# A minibinder against a bacterial TfoX N-terminal domain

The most distinctive residue of this site is a phenylalanine on a loop of the target, a bacterial TfoX N-terminal domain-containing protein. The starting design, a helical minibinder of 75 residues, gathered side chains from three helices around that ring. None of these binders was made or assayed, so every structure and outcome here is computed rather than measured.

Target sequence: MAKFFSLTWAFEAFEDSPTFFTKRMFGGLAAYVEGKMVLVIFENPDDREYRGKVYNFDLWNGILLPLERKVHATLINDFPELINHPVLPKWLYLPMSNEYFETTIETISSLIAKNDPRFGIYPQTKTSKKLKKKK

Starting binder: SLLEKYLSEDGLNESLVDQETLQIFLSIQTGIVPREHAKDFLDFVADQIEYGIVSEEEKLQMKVFIKRFYEKVFN

This is the structural model for those sequences.
């Protein structure tokens, strides 16, 4: 069964890049640009419980931001609505139910288009580690 | 548990799996998911196989991922 994603507008600022592509990822849709996984869409509503805790947002219905922990503080300062994902705490998450969802994601998408170094992770292989330069 | 079910499943035809995509997902997740959260993440993947809107090709990809990720993290 093919899943249709309503949130692909989140890619609009960078989807015309010649390096842009997407892949399905654990029921979601991951976007890549410049060799980095920069954004993952999940559209699975009505799942709010994890380890006995009930959250006031859907855990897998929104945007996950693949990134390194070292950038979390600056990003949460710039976008206080971002949270650590309860299941994947190394990544930041914005649930679709957040009232700033569209505005925040549009801004983040624009930053990704400008190659803001805080967004995205490179696939970890031994070759990619050797080729990666400190920025 | 669903995770135990999928860890014990045999007969998976790995030749039908997109190996490039599998290796990308393995490299990312083994580098990002802390060992102490690994089973929780695999529980989510198992839930997506069982209850998610995913194709049979995607299910096979995720089932193979579960086995390979578990082996890589815990073995």
């Amino acid at each position: 069964m093919a899943k249709f994603f309503s949130l692909t507008w989140a890619f609009e600022a960078f989807e015309d890049s010649p390096t842009f592509f997407t892949k399905r990822m654990f029921g979601g849709l991951a976007a890549y640009v410049e060799g980095k996984m920069v954004l993952v869409i999940f559209e699975n509503p009505d799942d709010r419980e994890y380890r006995g805790k009930v959250y006031n947002f859907d855990l897998w219905n929104g945007i996950l931001l693949p990134l390194e922990r070292k950038v979390h503080a600056t990003l949460i300062n710039d976008f206080p609505e971002l949270i650590n994902h309860p299941v994947l705490p190394k990544w930041l998450y914005l649930p679709m139910s957040n009232e700033y969802f569209e505005t925040t994601i549009e801004t983040i998408s624009s930053l990704i288009a400008k190659n803001d170094p805080r967004f995205g992770i490179y696939p970890q292989t031994k070759t990619s580690k050797k080729l990666k330069k400190k920025k | 548990s669903l995770l135990e079910k999928y860890l014990s499943e045999d007969g998976l035809n790995e030749s039908l799996v997109d190996q490039e995509t599998l290796q990308i997902f393995l490299s990312i997740q083994t580098g990002i998911v802390p060992r102490e959260h690994a089973k929780d993440f695999l529980d989510f993947v198992a839930d997506q196989i069982e209850y998610g809107i995913v194709s049979e090709e995607e299910k096979l990809q995720m089932k193979v991922f579960i086995k390979r990720f578990y082996e890589k993290v815990f073995n």

The phenylalanine is the target's F26. Against it lay the binder's F25 and Q29 from helix 2, F41, V45 and Q48 from helix 3, and M62 and F65 from helix 4. Helix 2 also ran past the target's W91 and I121 to Q124, while acidic binder residues paired with the target's K23, R24 and R51.

## S27K

With S27K in place, the target was predicted to be engaged less well than by the starting design. The binder's S27, in helix 2, had packed against the target's Q124 and hydrogen-bonded to its backbone. The lysine variant had no reliable placement, but a long, flexible side chain is probably a poor substitute for a short hydroxyl so near the target's main chain. Serine stayed.

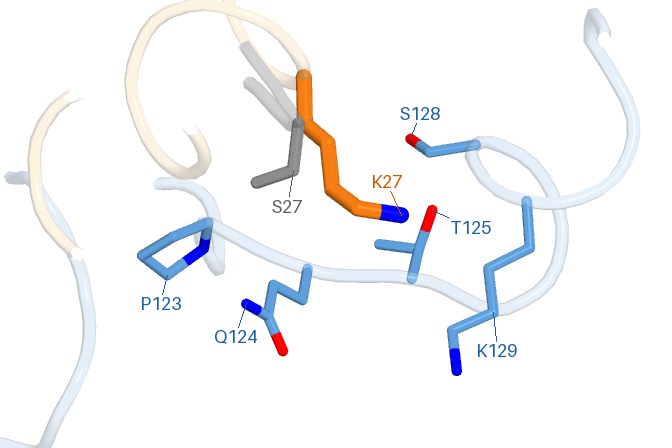
S27K beside the target's P123, Q124 and T125, with the old side chain in gray, the new one in orange and target residues in blue. In every panel, a dashed line is a polar contact in that particular model; only those that persist from model to model count as bonds in the text.

## Q23E

Under Q23E, the computed affinity hardly moved. The binder's Q23, also in helix 2, had made no lasting contact, and glutamate only grazed the target's K126. Opposite charges brushing at the edge of an interface often gain little, since water already satisfies both. The replacement was not kept.

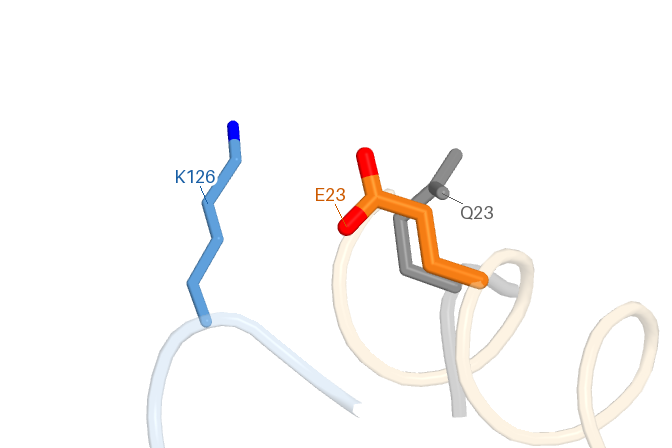
Q23E and the target's K126.

## F65A

Swapping in F65A left a weaker predicted binder. The binder's F65 had reached from helix 4 to pack on the target's F26, and with alanine the complex became uncertain. Removing the ring presumably left a gap beside F26, and may also have loosened the binder's own core. The starting design remained the best so far.

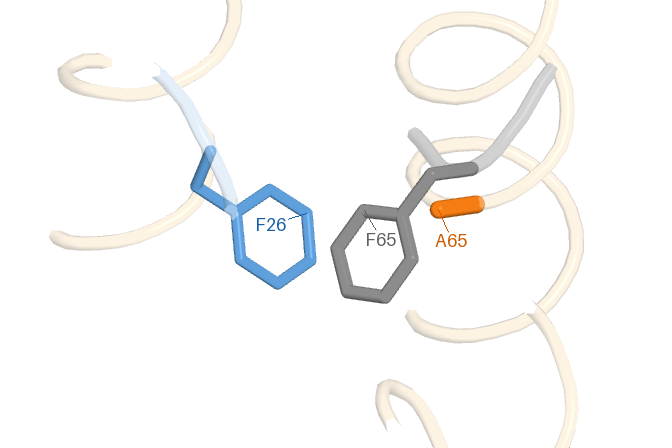
F65A next to the target's F26.

## I32V and F44T

For this binder, I32V together with F44T hindered modelled binding. The binder's I32, in helix 2, had rested on the target's K90 and W91, and its F44, in helix 3, on the target's F42 and W60. No trustworthy pose emerged for the pair. Both replacements removed nonpolar surface, so either could have been responsible, and both were dropped.

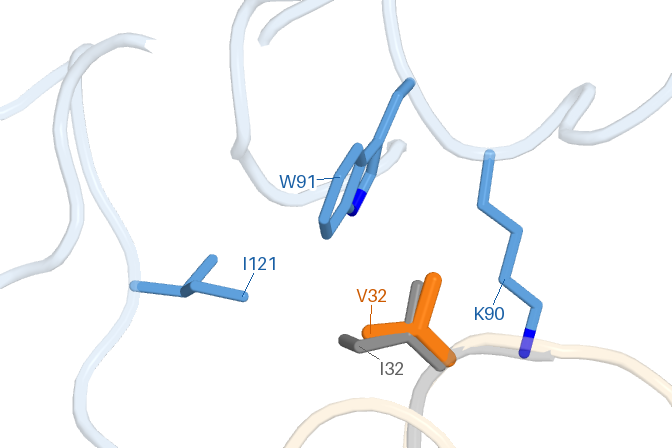
I32V near the target's K90, W91 and I121, with the variant laid onto the earlier design's pose.

## M62W

When it came to M62W, predicted binding got worse. The binder's M62, in helix 4, was another neighbor of the target's F26, and the tryptophan variant could not be placed with any certainty. Methionine can bend to fit around a ring, whereas a broad, rigid indole probably crowded this spot. Methionine was retained.

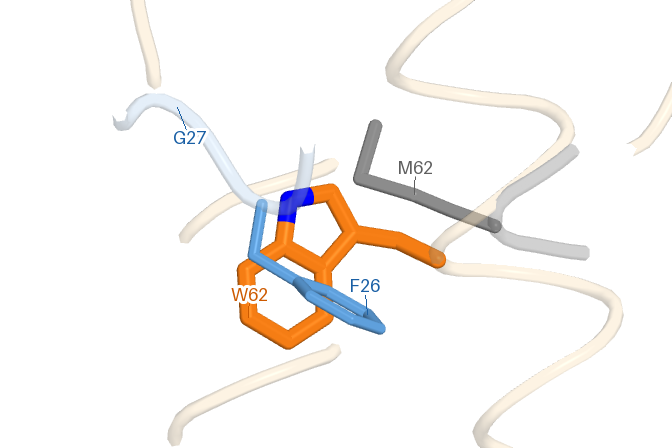
M62W beside the target's F26 and G27.

## I32Y and P34D

I32Y and P34D were tried together, and binding rose in the model. Where the binder's isoleucine had packed on the target's K90 and W91, tyrosine packed on W91 and I121. In the binder's following loop, P34 had had no regular partner, whereas aspartate lay against the target's K90 and formed salt bridges with it and R69.

An aromatic ring suits that nonpolar patch and a carboxylate suits the basic residues nearby, but the gain could not be assigned to either alone. Both were carried forward in the new best design so far.

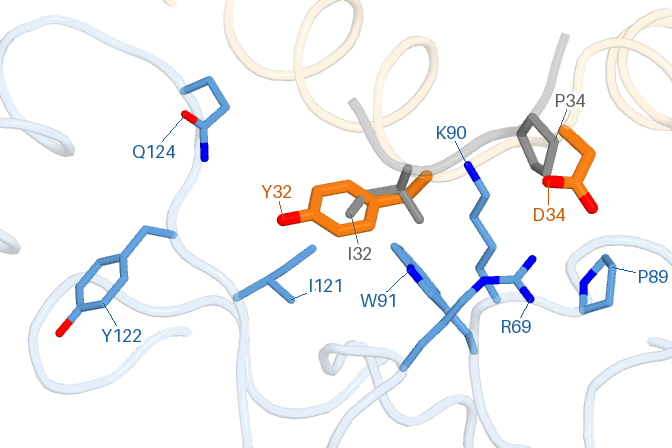
I32Y and P34D among the target's R69, K90, W91 and I121.

## E58W

With E58W in place, predicted engagement of the target was far poorer than for the best design so far. The binder's E58, in helix 4, had packed along the target's R24 and formed a salt bridge with it. Tryptophan gave no dependable pose. Although an indole can stack on arginine, the lost charge and added bulk apparently outweighed that possibility, and glutamate stayed.

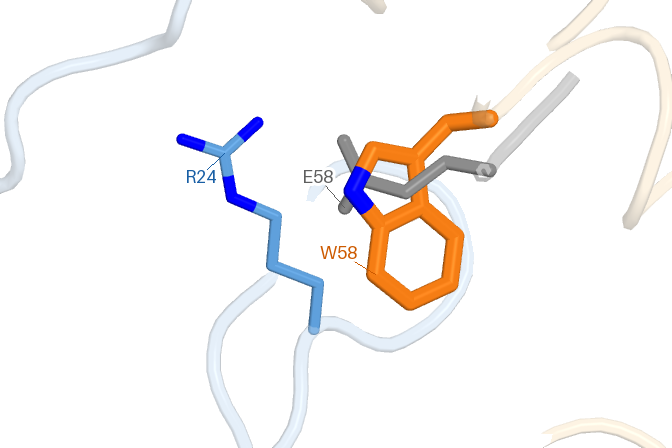
E58W and the target's R24.

## E36L and V45N

Under E36L and V45N, the expected affinity moved downward. Both sit in the binder's helix 3, where E36 had formed a salt bridge with the target's R51 and V45 had packed on the target's F26. The variant's position on the target was unresolved. Leucine cannot pair with a charge, and asparagine is a polar neighbor for a phenyl ring, so each was a plausible cause. Neither was kept.

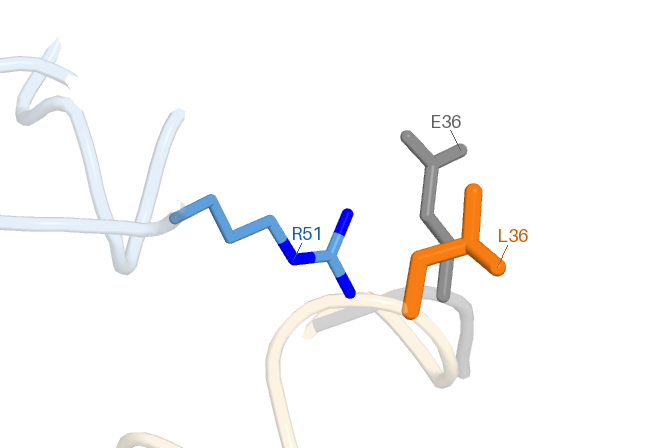
E36L and the target's R51.

## E58K

Swapping in E58K left a much weaker binder in the prediction, with no settled pose. The binder's glutamate, which had paired with the target's R24, became a positive charge that would be expected to repel it. Since neutral tryptophan had also fared badly, loss of the acidic partner was the simplest explanation for both results. E58 again stayed.

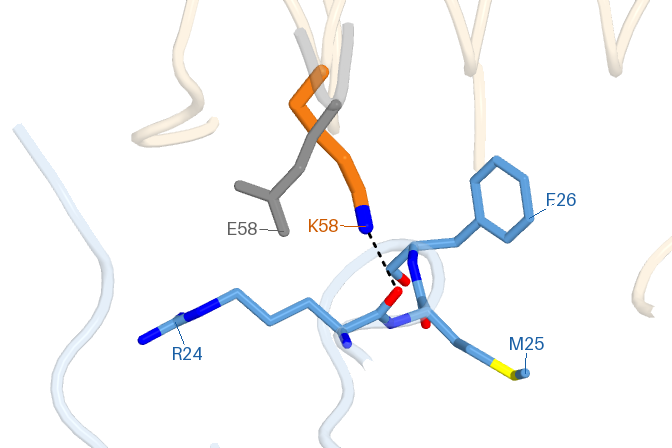
E58K near the target's R24, M25 and F26.

## F44P

For this binder, F44P greatly hindered predicted binding, and the arrangement of the complex was left in doubt. The replacement removed the binder's ring from the target's F42 and W60. Proline also lacks the amide hydrogen needed within a helix, so distortion of helix 3 may have compounded the lost packing. It was discarded.

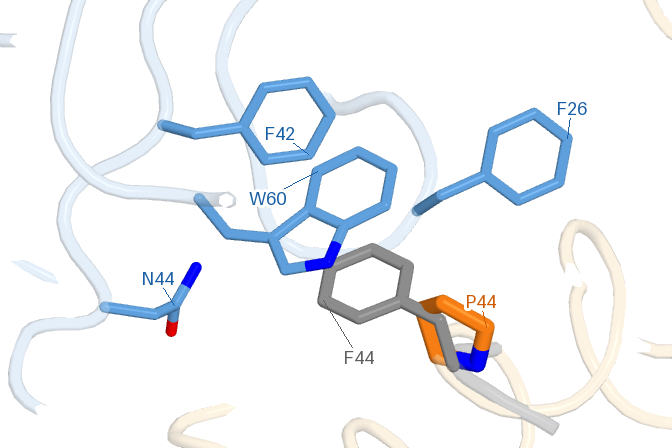
F44P near the target's F26, F42, N44 and W60, with the variant laid onto the earlier design's pose.

## F44Q

When it came to F44Q, computed binding got far worse, again without a credible pose. Glutamine sits comfortably in a helix, which suggested that an intact backbone was not enough at the binder's position 44. Its polar amide was probably unable to replace a ring against the target's F42 and W60, and it was not kept.

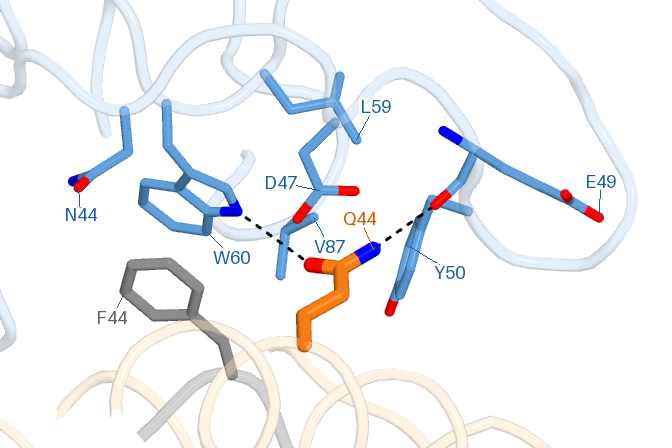
F44Q with the target's N44, Y50, W60 and V87.

## F44A

F44A was tried, and binding dropped sharply in the model, leaving no well-defined complex. Alanine is nonpolar and favors helices, but its methyl group could hardly span the distance the binder's phenylalanine had covered to the target's F42 and W60. This pointed to a need for the large side chain itself, and F44 stayed.

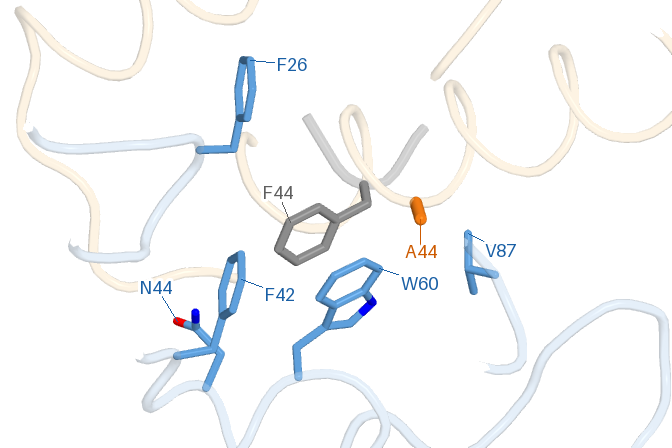
F44A facing the target's F26, F42, N44 and W60.

## F44Y

With F44Y in place, the target was predicted to be engaged about as well as by the best design so far. The binder's tyrosine preserved the packing on the target's F42 and W60, added packing on F26, and hydrogen-bonded to the target's N44 and the backbone of F26.

Keeping an aromatic ring thus appeared to be what mattered. The extra bonds brought no clear gain, perhaps because they only repaid the cost of taking a hydroxyl out of water. Phenylalanine was retained.

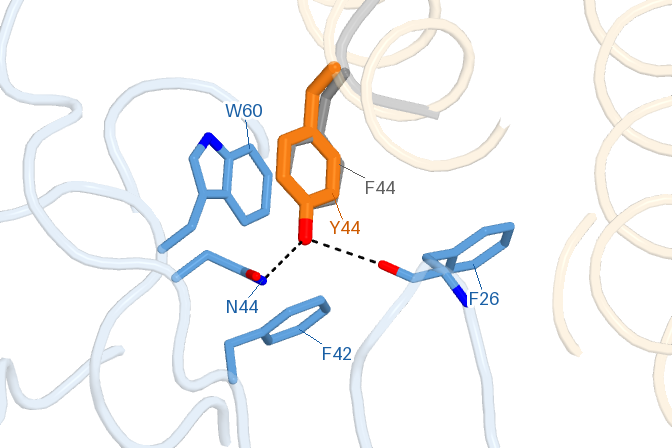
F44Y among the target's F26, F42, N44 and W60.

## F25L and F44I

Under F25L and F44I, the modelled affinity fell steeply, and no convincing pose remained. The binder's F25 had packed on the target's M25 and F26, and its F44 on the target's F42 and W60. Both rings became smaller aliphatic groups. The earlier results at position 44 made isoleucine a likely contributor, but the effect of F25L alone was unknown. Both were dropped.

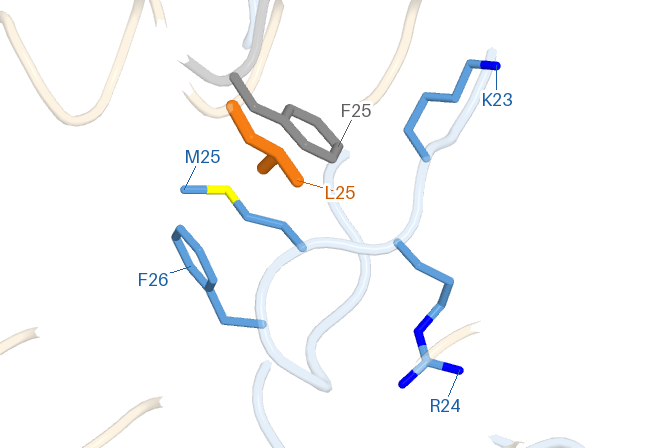
F25L beside the target's K23, R24, M25 and F26.

## G11N

Swapping in G11N left an about equally good predicted binder. Position 11 lies in a binder loop, and neither glycine nor asparagine had a steady contact with the target, consistent with the lack of effect. The replacement was not adopted.

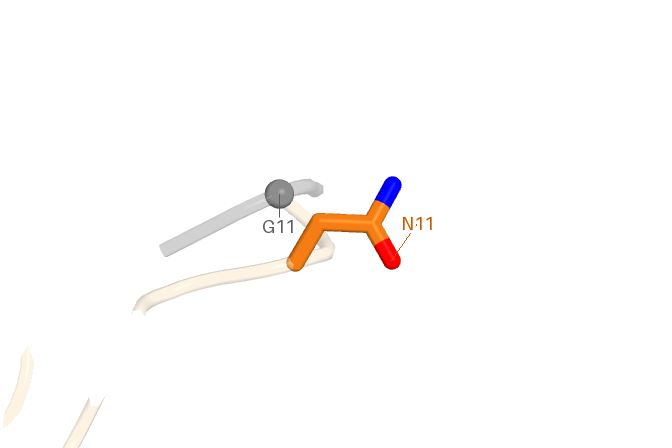
G11N, with no target residue close enough to be drawn.

## G31R

For this binder, G31R helped predicted binding greatly. The binder's G31, in helix 2, had made a backbone hydrogen bond to the target's K90, whereas arginine bonded to the backbone of the target's Y122. Elsewhere, the binder's Y32 gained a hydrogen bond to the target's E68, and its Q48 gained one to the target's N44.

Arginine has the reach and the donor groups to satisfy an exposed backbone carbonyl, and the more distant changes suggested that the whole interface had settled differently. This variant became the best design so far.

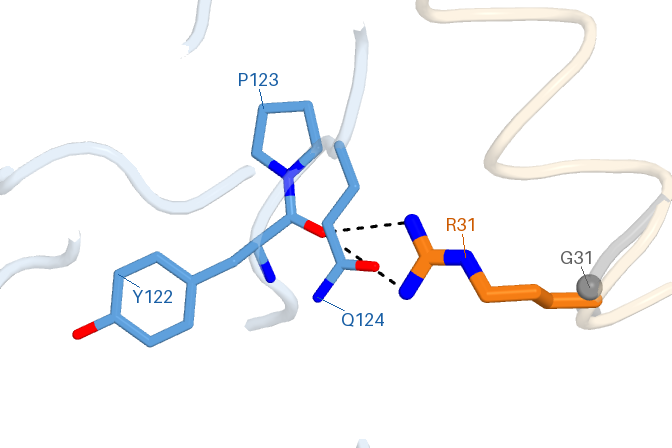
G31R alongside the target's Y122, P123 and Q124.

## Q29F

When it came to Q29F, predicted binding got better. The binder's Q29, in helix 2, had packed only on the target's F26, while phenylalanine also reached the target's M25 and W91. A ring probably suited these nonpolar surroundings better than an amide did. The binder's H37 lost its packing on the target's Y50, but the balance was favorable and the replacement was kept.

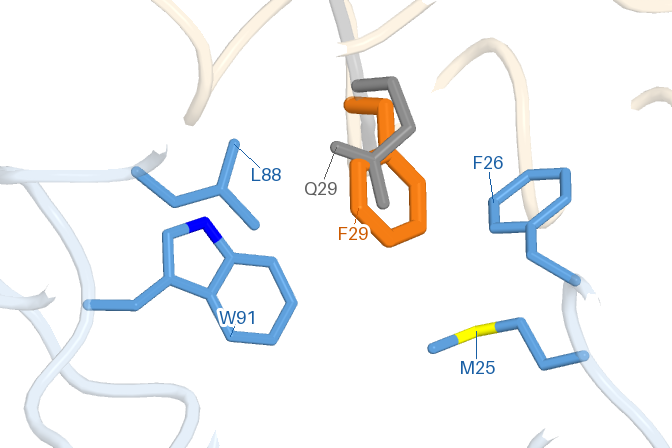
Q29F among the target's M25, F26, L88 and W91.

## The final design

The best design overall carried Q29F, G31R, I32Y and P34D. It was predicted to bind far better than the start, with a confidently modelled interface.

Final binder: SLLEKYLSEDGLNESLVDQETLQIFLSIFTRYVDREHAKDFLDFVADQIEYGIVSEEEKLQMKVFIKRFYEKVFN

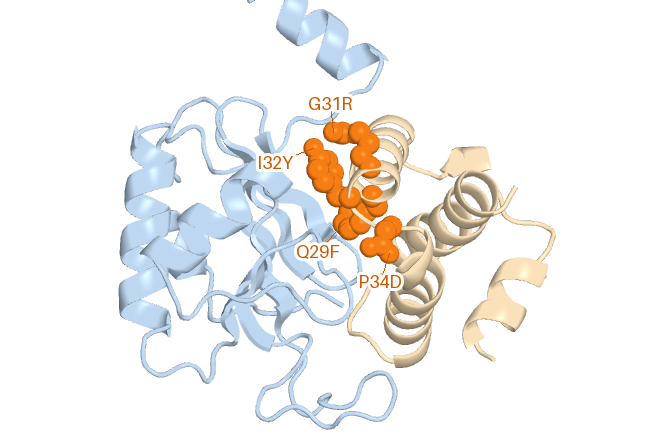
The final complex, with the target in pale blue, the binder in pale orange and the side chains that differ from the start as orange spheres.

## What this target wants from a binder

The predictions favored a close, largely nonpolar enclosure of the target's F26, supplied by the binder's F25, F29, F41, V45, M62 and F65. Within it, phenylalanine was preferred to glutamine at 29 and to alanine at 65, and methionine to tryptophan at 62. Binder position 44 called for an aromatic ring, phenylalanine or tyrosine, against the target's F42 and W60.

Along helix 2, the models favored serine at 27 and arginine at 31, both bonding to the target's backbone. Tyrosine at 32, against the target's W91 and I121, was favored together with aspartate at 34, although the aspartate's salt bridges were not evident in the final model. Glutamate was preferred at 58, facing the target's R24, even though that contact ended as packing alone. The binder's D18, E36 and D40 supplied acidic partners for the target's K23 and R51, but none was tested on its own.

The predictions argued against a nonaromatic residue at binder position 44, lysine or tryptophan at 58, lysine at 27, and either hollowing out or overfilling the space around the target's F26. The replacements at binder positions 11 and 23, which had little or no contact with the target, made no appreciable predicted difference.